# Designing a nanobody against a DUF4158 domain

The surface this nanobody covers is a largely helical patch with neighbouring loops, where leucines and phenylalanines lie among polar and charged side chains. It belongs to a DUF4158 domain-containing protein from an unclassified Thermoactinomyces. Every structure and binding outcome here is computed, not measured.

Target sequence: MSPAQAFIHRKELERVYKPSGEEVRFVYELTRGPKSLLSAMILLKTSQRLGYFPKLEEVPAQIVDYIRDRMKLPLLLL

Starting nanobody: EVQLLESGGGLVQPGGSLRLSCAASGRTFRFFFMAWFRQAPGKERELVSEIDALGVTNYADSVKGRFTISRDNSKNTLYLQMNSLKPEDTAVYYCNAVPIAGLSGRRYWGQGTLVTVSS

In silico complex, binder last:
């Protein structure tokens, strides 16, 4: 039986997790390097929704992959 | 507000070790990023190491393999273990932290702690 974590529709990814230009600039001013940039954006977008910082294992891979793609970062960073 | 206090600096011989600490005073904070910067005389302040709330770390090439950043969320404290110290590591070391509060990005800096690596 699969976990309760279901497939996330593209529309929800775009509504909730799409980085804005301002958010991208903020993260780039904060840190450098693709691993740190991806981690920082994941933290920003997920904490905005959750109200707290999740553990990495709590973040669905679909969200990580979406953010990586939107930021045009290399695969397999985290 | 947030205040950062560094400690652990001092005079040490080349090849020696030091452990820097940075304590955040006030309320417990959820810091998005915490980092160590350093500034040597006549040089610009540079990033030494950073760590985010997921535990992802980054190091300047010049310290990679010698320095280890860590954080203790229960004590609201950031650490830098510095091993195999070299004269070129001589600098004032500054703690930096960024709390999450929308996109404010307010950066808090400590006062610095001096590290001198000399014979």
């Amino acid at each position: 039986m699969s976990p309760a974590q279901a497939f996330i529709h593209r529309k929800e990814l775009e509504r909730v997790y799409k980085p804005s230009g301002e958010e991208v600039r903020f993260v780039y001013e904060l840190t450098r390097g693709p691993k740190s940039l991806l981690s920082a954006m994941i933290l920003l977008k997920t904490s905005q929704r959750l109200g707290y910082f999740p553990k990495l294992e709590e973040v669905p891979a679909q969200i990580v992959d979406y953010i990586r793609d939107r930021m045009k970062l290399p695969l397999l960073l985290l | 507000e947030v205040q950062l206090l560094e400690s652990g600096g001092g005079l040490v011989q080349p090849g020696g070790s030091l452990r820097l600490s940075c304590a955040a005073s006030g309320r417990t904070f959820r810091f998005f990023f915490m980092a160590w910067f350093r500034q040597a005389p006549g040089k610009e302040r540079e990033l030494v190491s950073e760590i985010d709330a997921l535990g992802v770390t980054n190091y300047a090439d010049s310290v990679k393999g010698r320095f280890t950043i860590s954080r203790d969320n229960s004590k609201n404290t950031l650490y830098l273990q510095m091993n195999s110290l070299k004269p070129e590591d001589t600098a004032v070391y500054y703690c930096n932290a960024v709390p999450i509060a929308g996109l404010s990005g307010r950066r808090y800096w400590g006062q610095g702690t001096l590290v001198t690596v000399s014979s």

Residues are numbered sequentially along each chain, without an antibody numbering scheme. The nanobody's CDR1 lies against target L30 and F53, its CDR2 against target S39 and L43, and its CDR3 reaches target F26. All replacements are in the binder, and each mutant is built on and compared with the working design, the best so far.

## 1. F32L and L54I

Q: Following F32L in CDR1 and L54I in CDR2, how does predicted binding compare with the working design?

A: It is far worse, and the mutant cannot be placed reliably on the target. Binder F32 rests against target F26, L30, A40, L43, L44 and F53, a broad greasy surface that leucine may be too small to cover. Isoleucine branches nearer the backbone than binder L54 and may fit less well beside target L43 and L56. Either could be responsible.

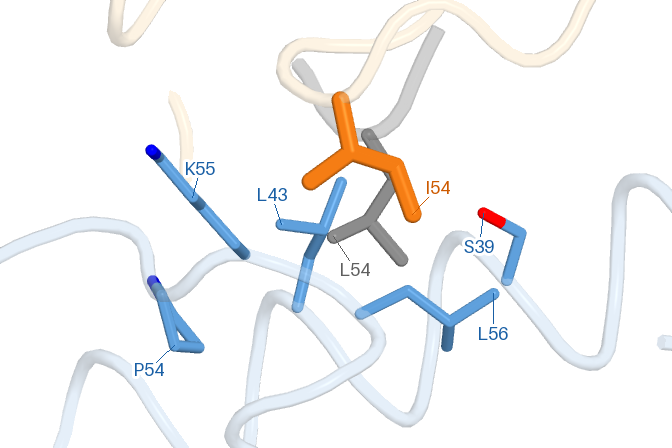
L54I on the earlier pose near target S39, L43, K55 and L56, with the old side chain gray, the new one orange and target residues blue. Only one of the repeated predictions is pictured each time, with dashes for its possible hydrogen bonds; the text counts only contacts that most of the models share.

## 2. F33R and V56T

Q: I'm curious: are F33R in CDR1 and V56T in CDR2 predicted to hold the target more firmly?

A: No, far less firmly, with no dependable pose. Binder F33 lies against target L30, T31 and A40, and binder V56 against target K35 and S39. Both replacements make a nonpolar contact more polar, and burying arginine's charge could be especially costly.

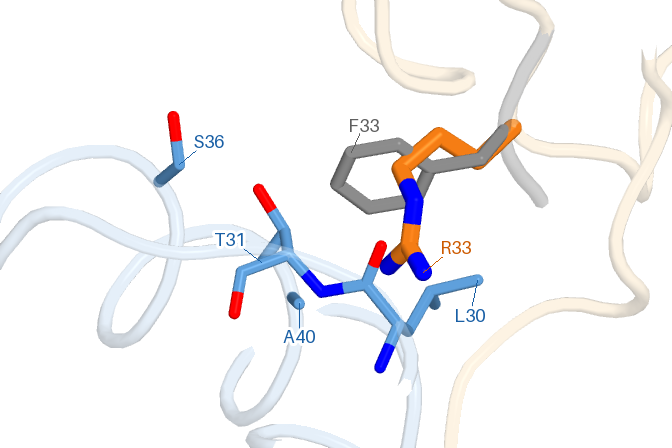
F33R on the earlier pose near target L30, T31, S36 and A40.

## 3. F33L and R106A

Q: Is the mutant with F33L in CDR1 and R106A in CDR3 predicted to bind worse?

A: Yes, far worse, and its position is uncertain. Leucine keeps binder position 33 hydrophobic but gives up the flat ring facing target L30 and T31. Binder R106 has no lasting target contact, which casts suspicion on F33L, although the arginine could support its own loop.

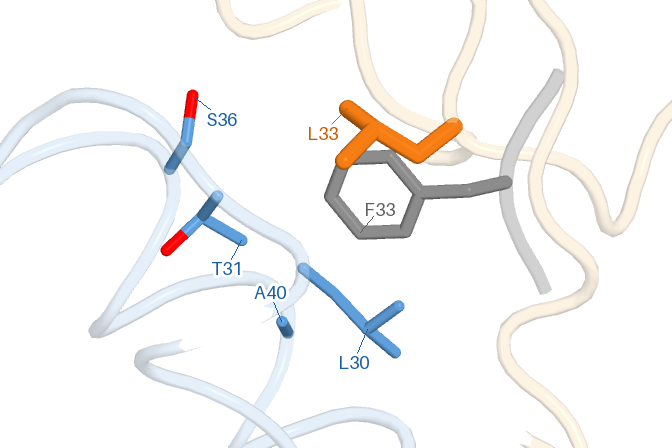
F33L near target L30, T31, S36 and A40.

## 4. R30M and R107L

Q: After R30M in CDR1 and R107L in CDR3, how does modelled binding compare?

A: It is much weaker, and no convincing complex emerges. Binder R30 leans on target F53, while binder R107 only grazes target E29 and L30. Arginine can stack on an aromatic ring or attract a nearby glutamate, so either lost charge might matter.

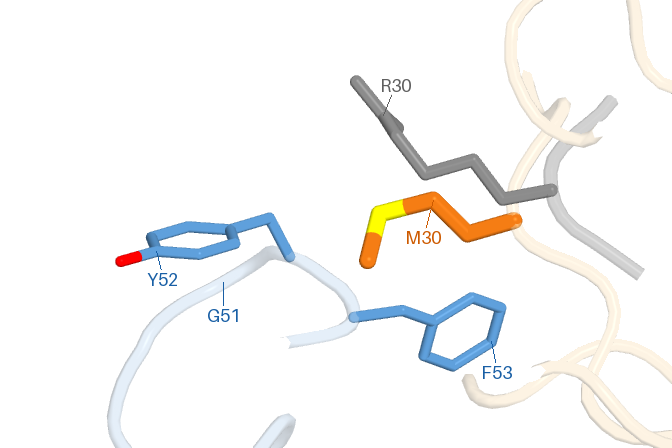
R30M near target G51, Y52 and F53.

## 5. L54F

Q: Does L54F in CDR2 leave the target more firmly bound in the prediction?

A: Yes, more firmly, and this mutant becomes the working design. Binder F54 keeps the leucine's contacts with target S39, L43, K55 and L56 and adds target I42. The larger ring probably fills this mostly hydrophobic site better. Elsewhere, binder N58 gains a hydrogen bond to the backbone of target R32, while binder F32 loses some packing.

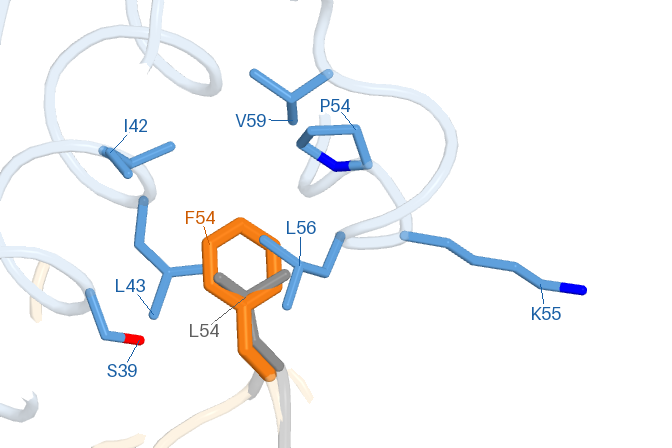
L54F near target S39, I42, L43, K55, L56 and V59.

## 6. L103Y

Q: Is the L103Y mutant, altered in CDR3, expected to be a poorer binder?

A: Yes, much poorer. Binder L103 sits against target E22, E23, F26 and L44, and tyrosine keeps these contacts except E22. That small difference hardly explains the drop, but a rigid ring may suit this spot less well than a compact leucine.

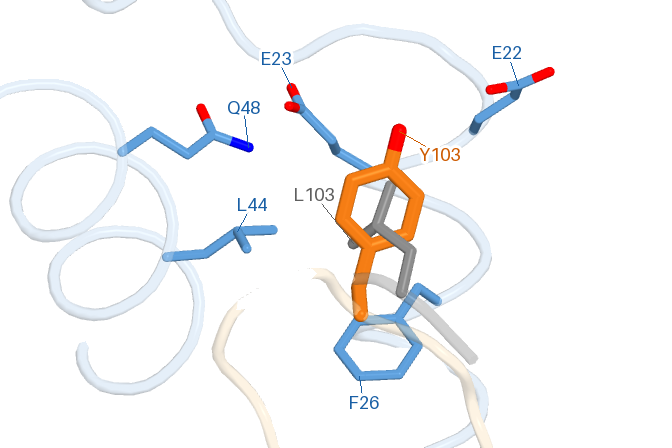
L103Y near target E22, E23, F26, L44 and Q48.

## 7. F54W and S104A

Q: With F54W in CDR2 and S104A in CDR3, how does computed binding compare?

A: It is far worse. Tryptophan keeps the contacts of binder F54, reaches target V59 and hydrogen-bonds to the backbone of target P54. Alanine loses the faint contact of binder S104 with target F26. The contacts do not explain the result: the bigger ring may strain the fit, or the serine may help shape CDR3.

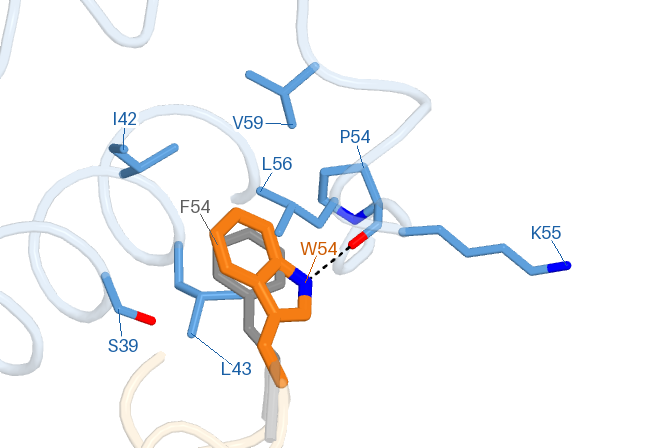
F54W near target I42, L43, P54, L56 and V59.

## 8. L103T and G105E

Q: Would L103T and G105E, both in CDR3, give a firmer predicted hold?

A: No, a far weaker one, without a trustworthy pose. Threonine offers less hydrophobic surface than binder L103 to target F26 and L44. Binder G105 only brushes target F26, and glutamate there brings negative charge toward a helix already carrying target E22, E23 and E29. Both are plausible penalties.

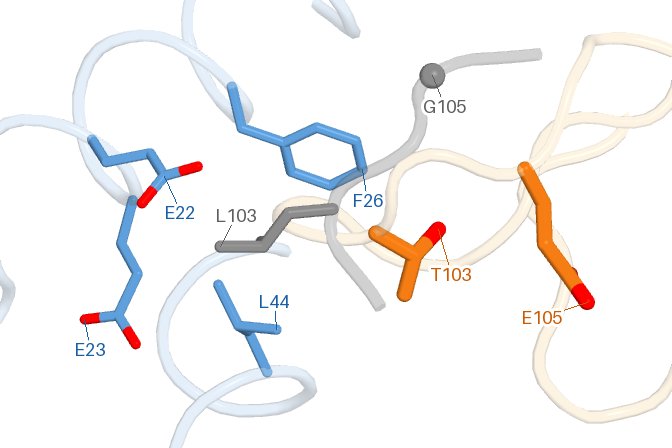
L103T and G105E on the earlier pose near target E22, E23, F26 and L44.

## 9. E50D and L103Y

Q: Is the mutant combining E50D in CDR2 with L103Y predicted to bind worse?

A: No, it is about equivalent, and the working design stays. The pose shifts: binder D50 forms a salt bridge with target R32, where E50 hydrogen-bonded to target T31. Binder Y103 loses steady contact with the target, and binder D52 lets go of target S39 and L43. Since L103Y alone fares badly, E50D appears to compensate, perhaps by favoring this other arrangement.

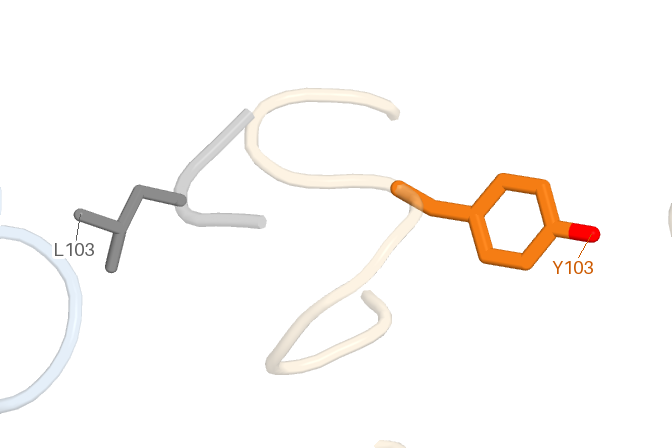
L103Y with the old binder laid onto the new pose and no target residue close enough to draw.

## 10. F33W and N58K

Q: Following F33W in CDR1 and N58K in CDR2, how does predicted binding compare?

A: It is far worse, with no reliable placement. Tryptophan may crowd the space binder F33 occupies beside target L30 and T31. Binder N58 hydrogen-bonds to target S36 and the backbone of target R32, and a longer, positive lysine is unlikely to do the same.

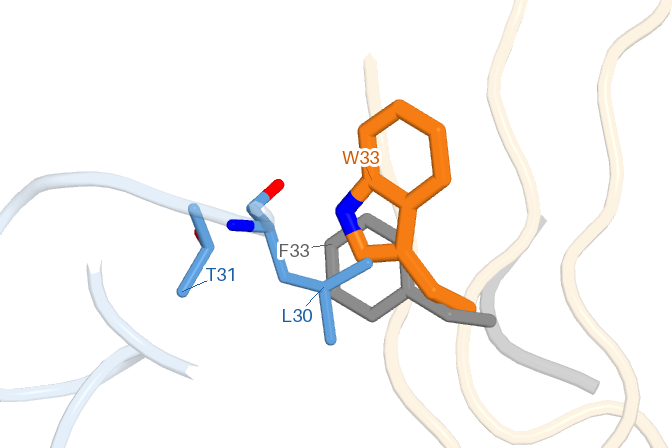
F33W on the earlier pose near target L30 and T31.

## 11. F31L and F33L

Q: I wonder, do F31L and F33L in CDR1 tighten the modelled hold on the target?

A: No, they loosen it, and the pose moves. Binder L31 loses the phenylalanine's contact with target F53, while binder L33 keeps target L30 but trades target T31 for R32. Binder E50 gains a salt bridge to that arginine, apparently too little to offset losses that include its own hydrogen bond to target T31 and that of binder D52 to target S39.

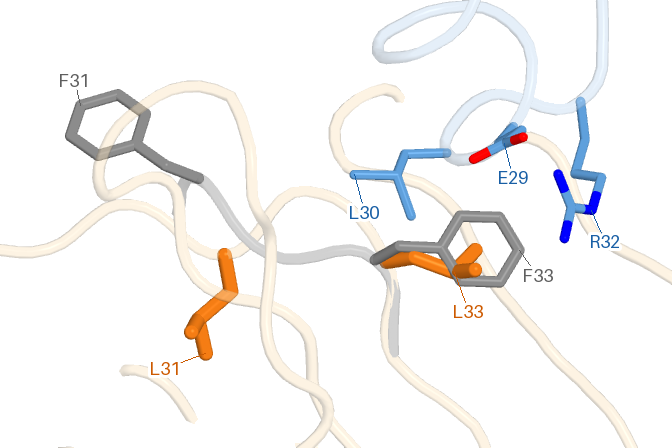
F31L and F33L near target E29, L30 and R32, with the old binder laid onto the new pose.

## 12. F31L and G105Y

Q: Is the mutant with F31L in CDR1 and G105Y in CDR3 a worse binder by prediction?

A: No, it is far better, and both replacements enter the working design. Where glycine offered no side chain, binder Y105 lies against target F26 and L30. Binder L31 only skims target F53, but its neighbour F32 gains contact with target L30, A40 and L43, as binder V98 and I100 lose some packing. Covering exposed hydrophobic surface with tyrosine is an attractive explanation, though F31L may contribute by letting CDR1 settle.

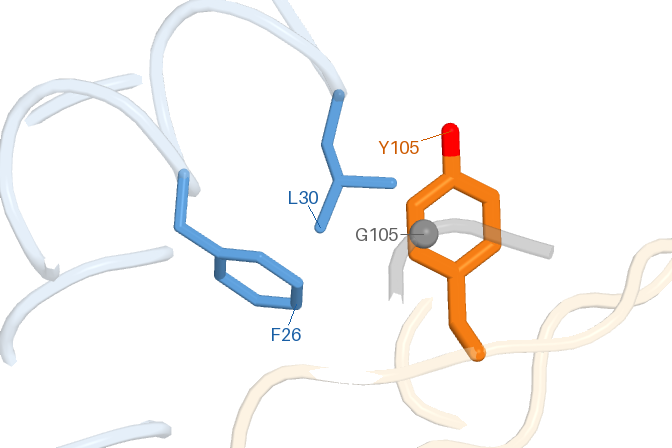
G105Y near target F26 and L30.

## 13. F33L and A101R

Q: After F33L in CDR1 and A101R in CDR3, how does expected binding compare?

A: It is much worse, and the pose is unresolved. Binder F33 now rests on target T31 and A40, whereas binder A101 makes no regular contact. The new arginine could disturb CDR3, but every mutant carrying F33L has fallen behind, suggesting that the ring matters.

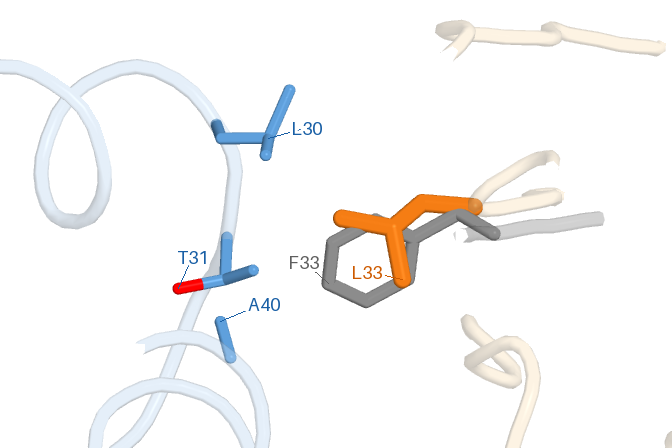
F33L near target L30, T31 and A40.

## 14. I100V and Y105R

Q: Are I100V and Y105R in CDR3 predicted to grip the target more firmly?

A: No, less firmly. Shortening binder I100 to valine keeps target F53 but loses target F26. Binder R105 makes a salt bridge with target E29 while giving up the tyrosine's packing on target F26 and L30. Both replacements withdraw from the same phenylalanine, and an exposed charge pair probably cannot repay that.

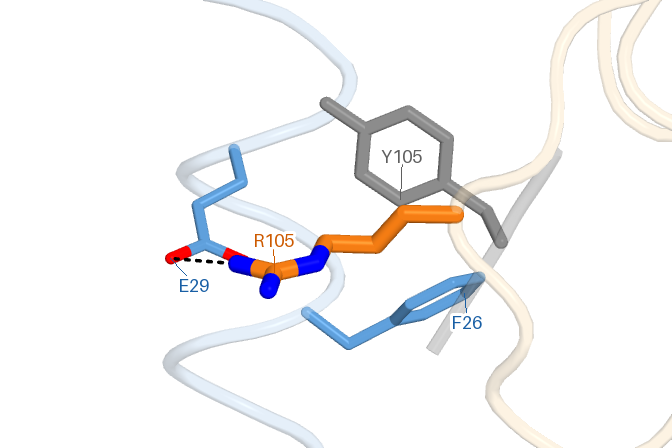
Y105R near target F26 and E29, with the old binder laid onto the new pose.

## 15. V98L

Q: Is the V98L mutant, changed in CDR3, computed to bind worse?

A: Yes, far worse, with no credible pose. Binder V98 has only a glancing contact with target L30, yet this conservative replacement suffices. The longer leucine may crowd its neighbours, or the loop may depend on valine's branched shape.

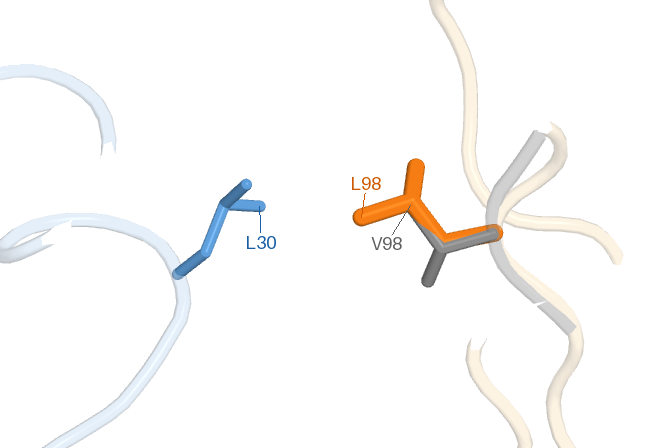
V98L on the earlier pose near target L30.

## 16. P99R

Q: Following P99R in CDR3, how does predicted binding compare?

A: It is far weaker. Neither proline nor arginine at binder position 99 touches the target steadily, so the effect seems indirect. Binder F32 loses target L30, A40 and L43, while binder F33, V98 and I100 pick up contacts. Removing proline's backbone restraint may rearrange the loops in this setting.

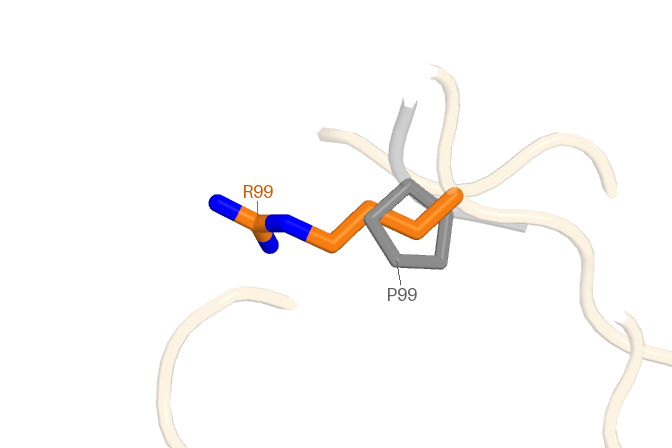
P99R, with no target residue close enough to draw.

## 17. A53I and N58I

Q: Do A53I and N58I in CDR2 leave the target more tightly bound in the model?

A: No, far less tightly, and the binder finds no clear position. Binder A53 nestles against target L43 and F53, where isoleucine may be too bulky. At binder position 58, isoleucine's side chain cannot reproduce asparagine's hydrogen bond to the backbone of target R32. The two effects cannot be separated.

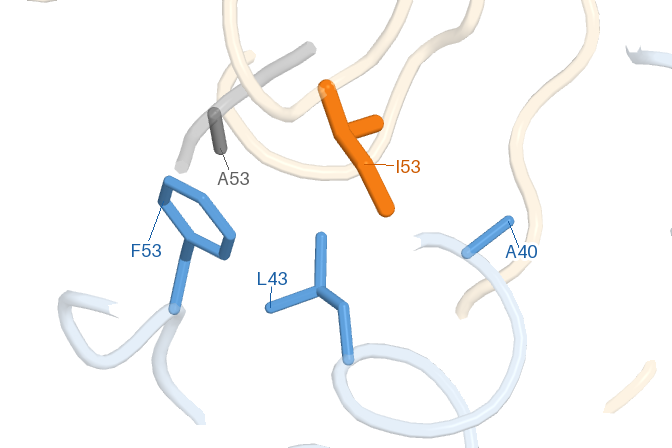
A53I near target A40, L43 and F53.

## 18. F32S and F33M

Q: Is the mutant with F32S and F33M in CDR1 predicted to be a worse binder?

A: Yes, far worse. Binder F32 covers target L30, A40, L43 and F53, whereas serine only just reaches the last of these. Binder M33 keeps target T31 and swaps target A40 for L30. Emptying the hydrophobic centre is the likelier cause, although methionine may add to the loss.

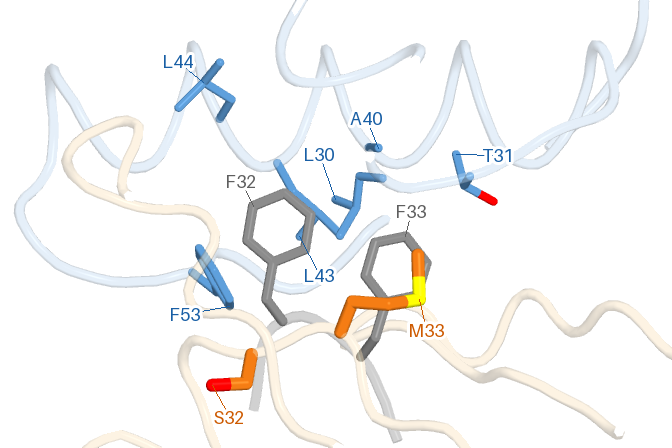
F32S and F33M near target L30, T31, A40, L43, L44 and F53.

## 19. F29S and P99R

Q: With F29S in CDR1 and P99R in CDR3, how does modelled binding compare?

A: It is better, and both replacements join the working design. Binder F29 had no steady contact, S29 only brushes target F53, and binder R99 still stays clear. The gains lie elsewhere: binder R30 hydrogen-bonds to the backbone of target G51, and binder Y105 packs against and hydrogen-bonds to target E29. Since P99R alone does badly, F29S makes the difference here, perhaps by freeing CDR1 to adjust. Its effect without P99R is unknown.

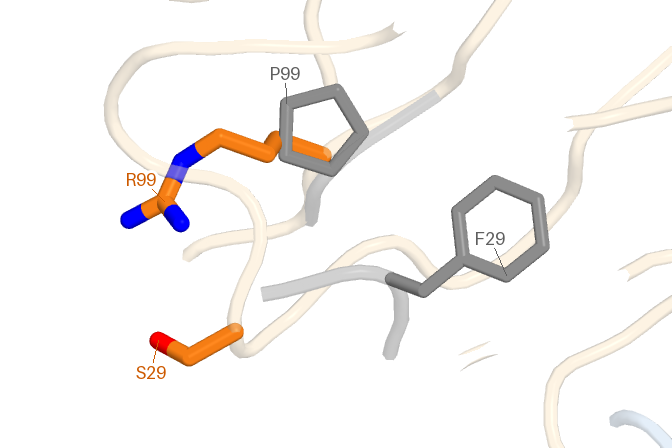
F29S and P99R with the old binder laid onto the new pose and no target residue close enough to draw.

## What this target wants

The best design carries F29S, F31L, L54F, P99R and G105Y. It is predicted to bind far better than the starting nanobody, through a confidently modelled interface.

Final nanobody: EVQLLESGGGLVQPGGSLRLSCAASGRTSRLFFMAWFRQAPGKERELVSEIDAFGVTNYADSVKGRFTISRDNSKNTLYLQMNSLKPEDTAVYYCNAVRIAGLSYRRYWGQGTLVTVSS

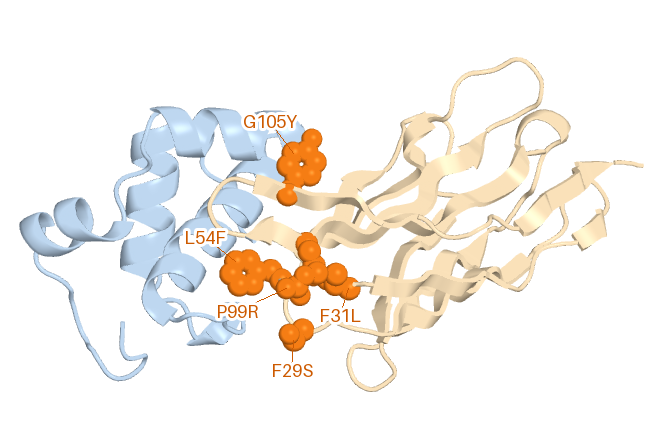
The whole final complex, with the target pale blue, the binder pale orange and side chains that differ from the start as orange spheres.

The predictions favor aromatic cover for the target's hydrophobic patches. Binder F32 spans target L30, A40, L43, L44 and F53, with binder F33 alongside on target T31 and A40. Binder F54 fills the site around target I42, L43 and L56, and binder Y105 covers target F26 and L30 while hydrogen-bonding to target E29. Of these, only F54 is supported by a single replacement.

Around the rings, the models favor aliphatic side chains of matched size: binder A53 against target L43 and F53, binder I100 and L103 against target F26, and valine at binder positions 56 and 98. Hydrogen bonds complete the interface, from binder R30, E50, D52 and N58 to the target's G51 backbone, T31, S39 and R32 backbone, respectively.

The predictions discourage replacing binder F32 or F33, lengthening V98, or trading hydrophobic packing for charge. Extra bulk or extra contacts do not guarantee better modelled binding. L103Y and P99R are best avoided on their own, as each fares differently with a partner replacement.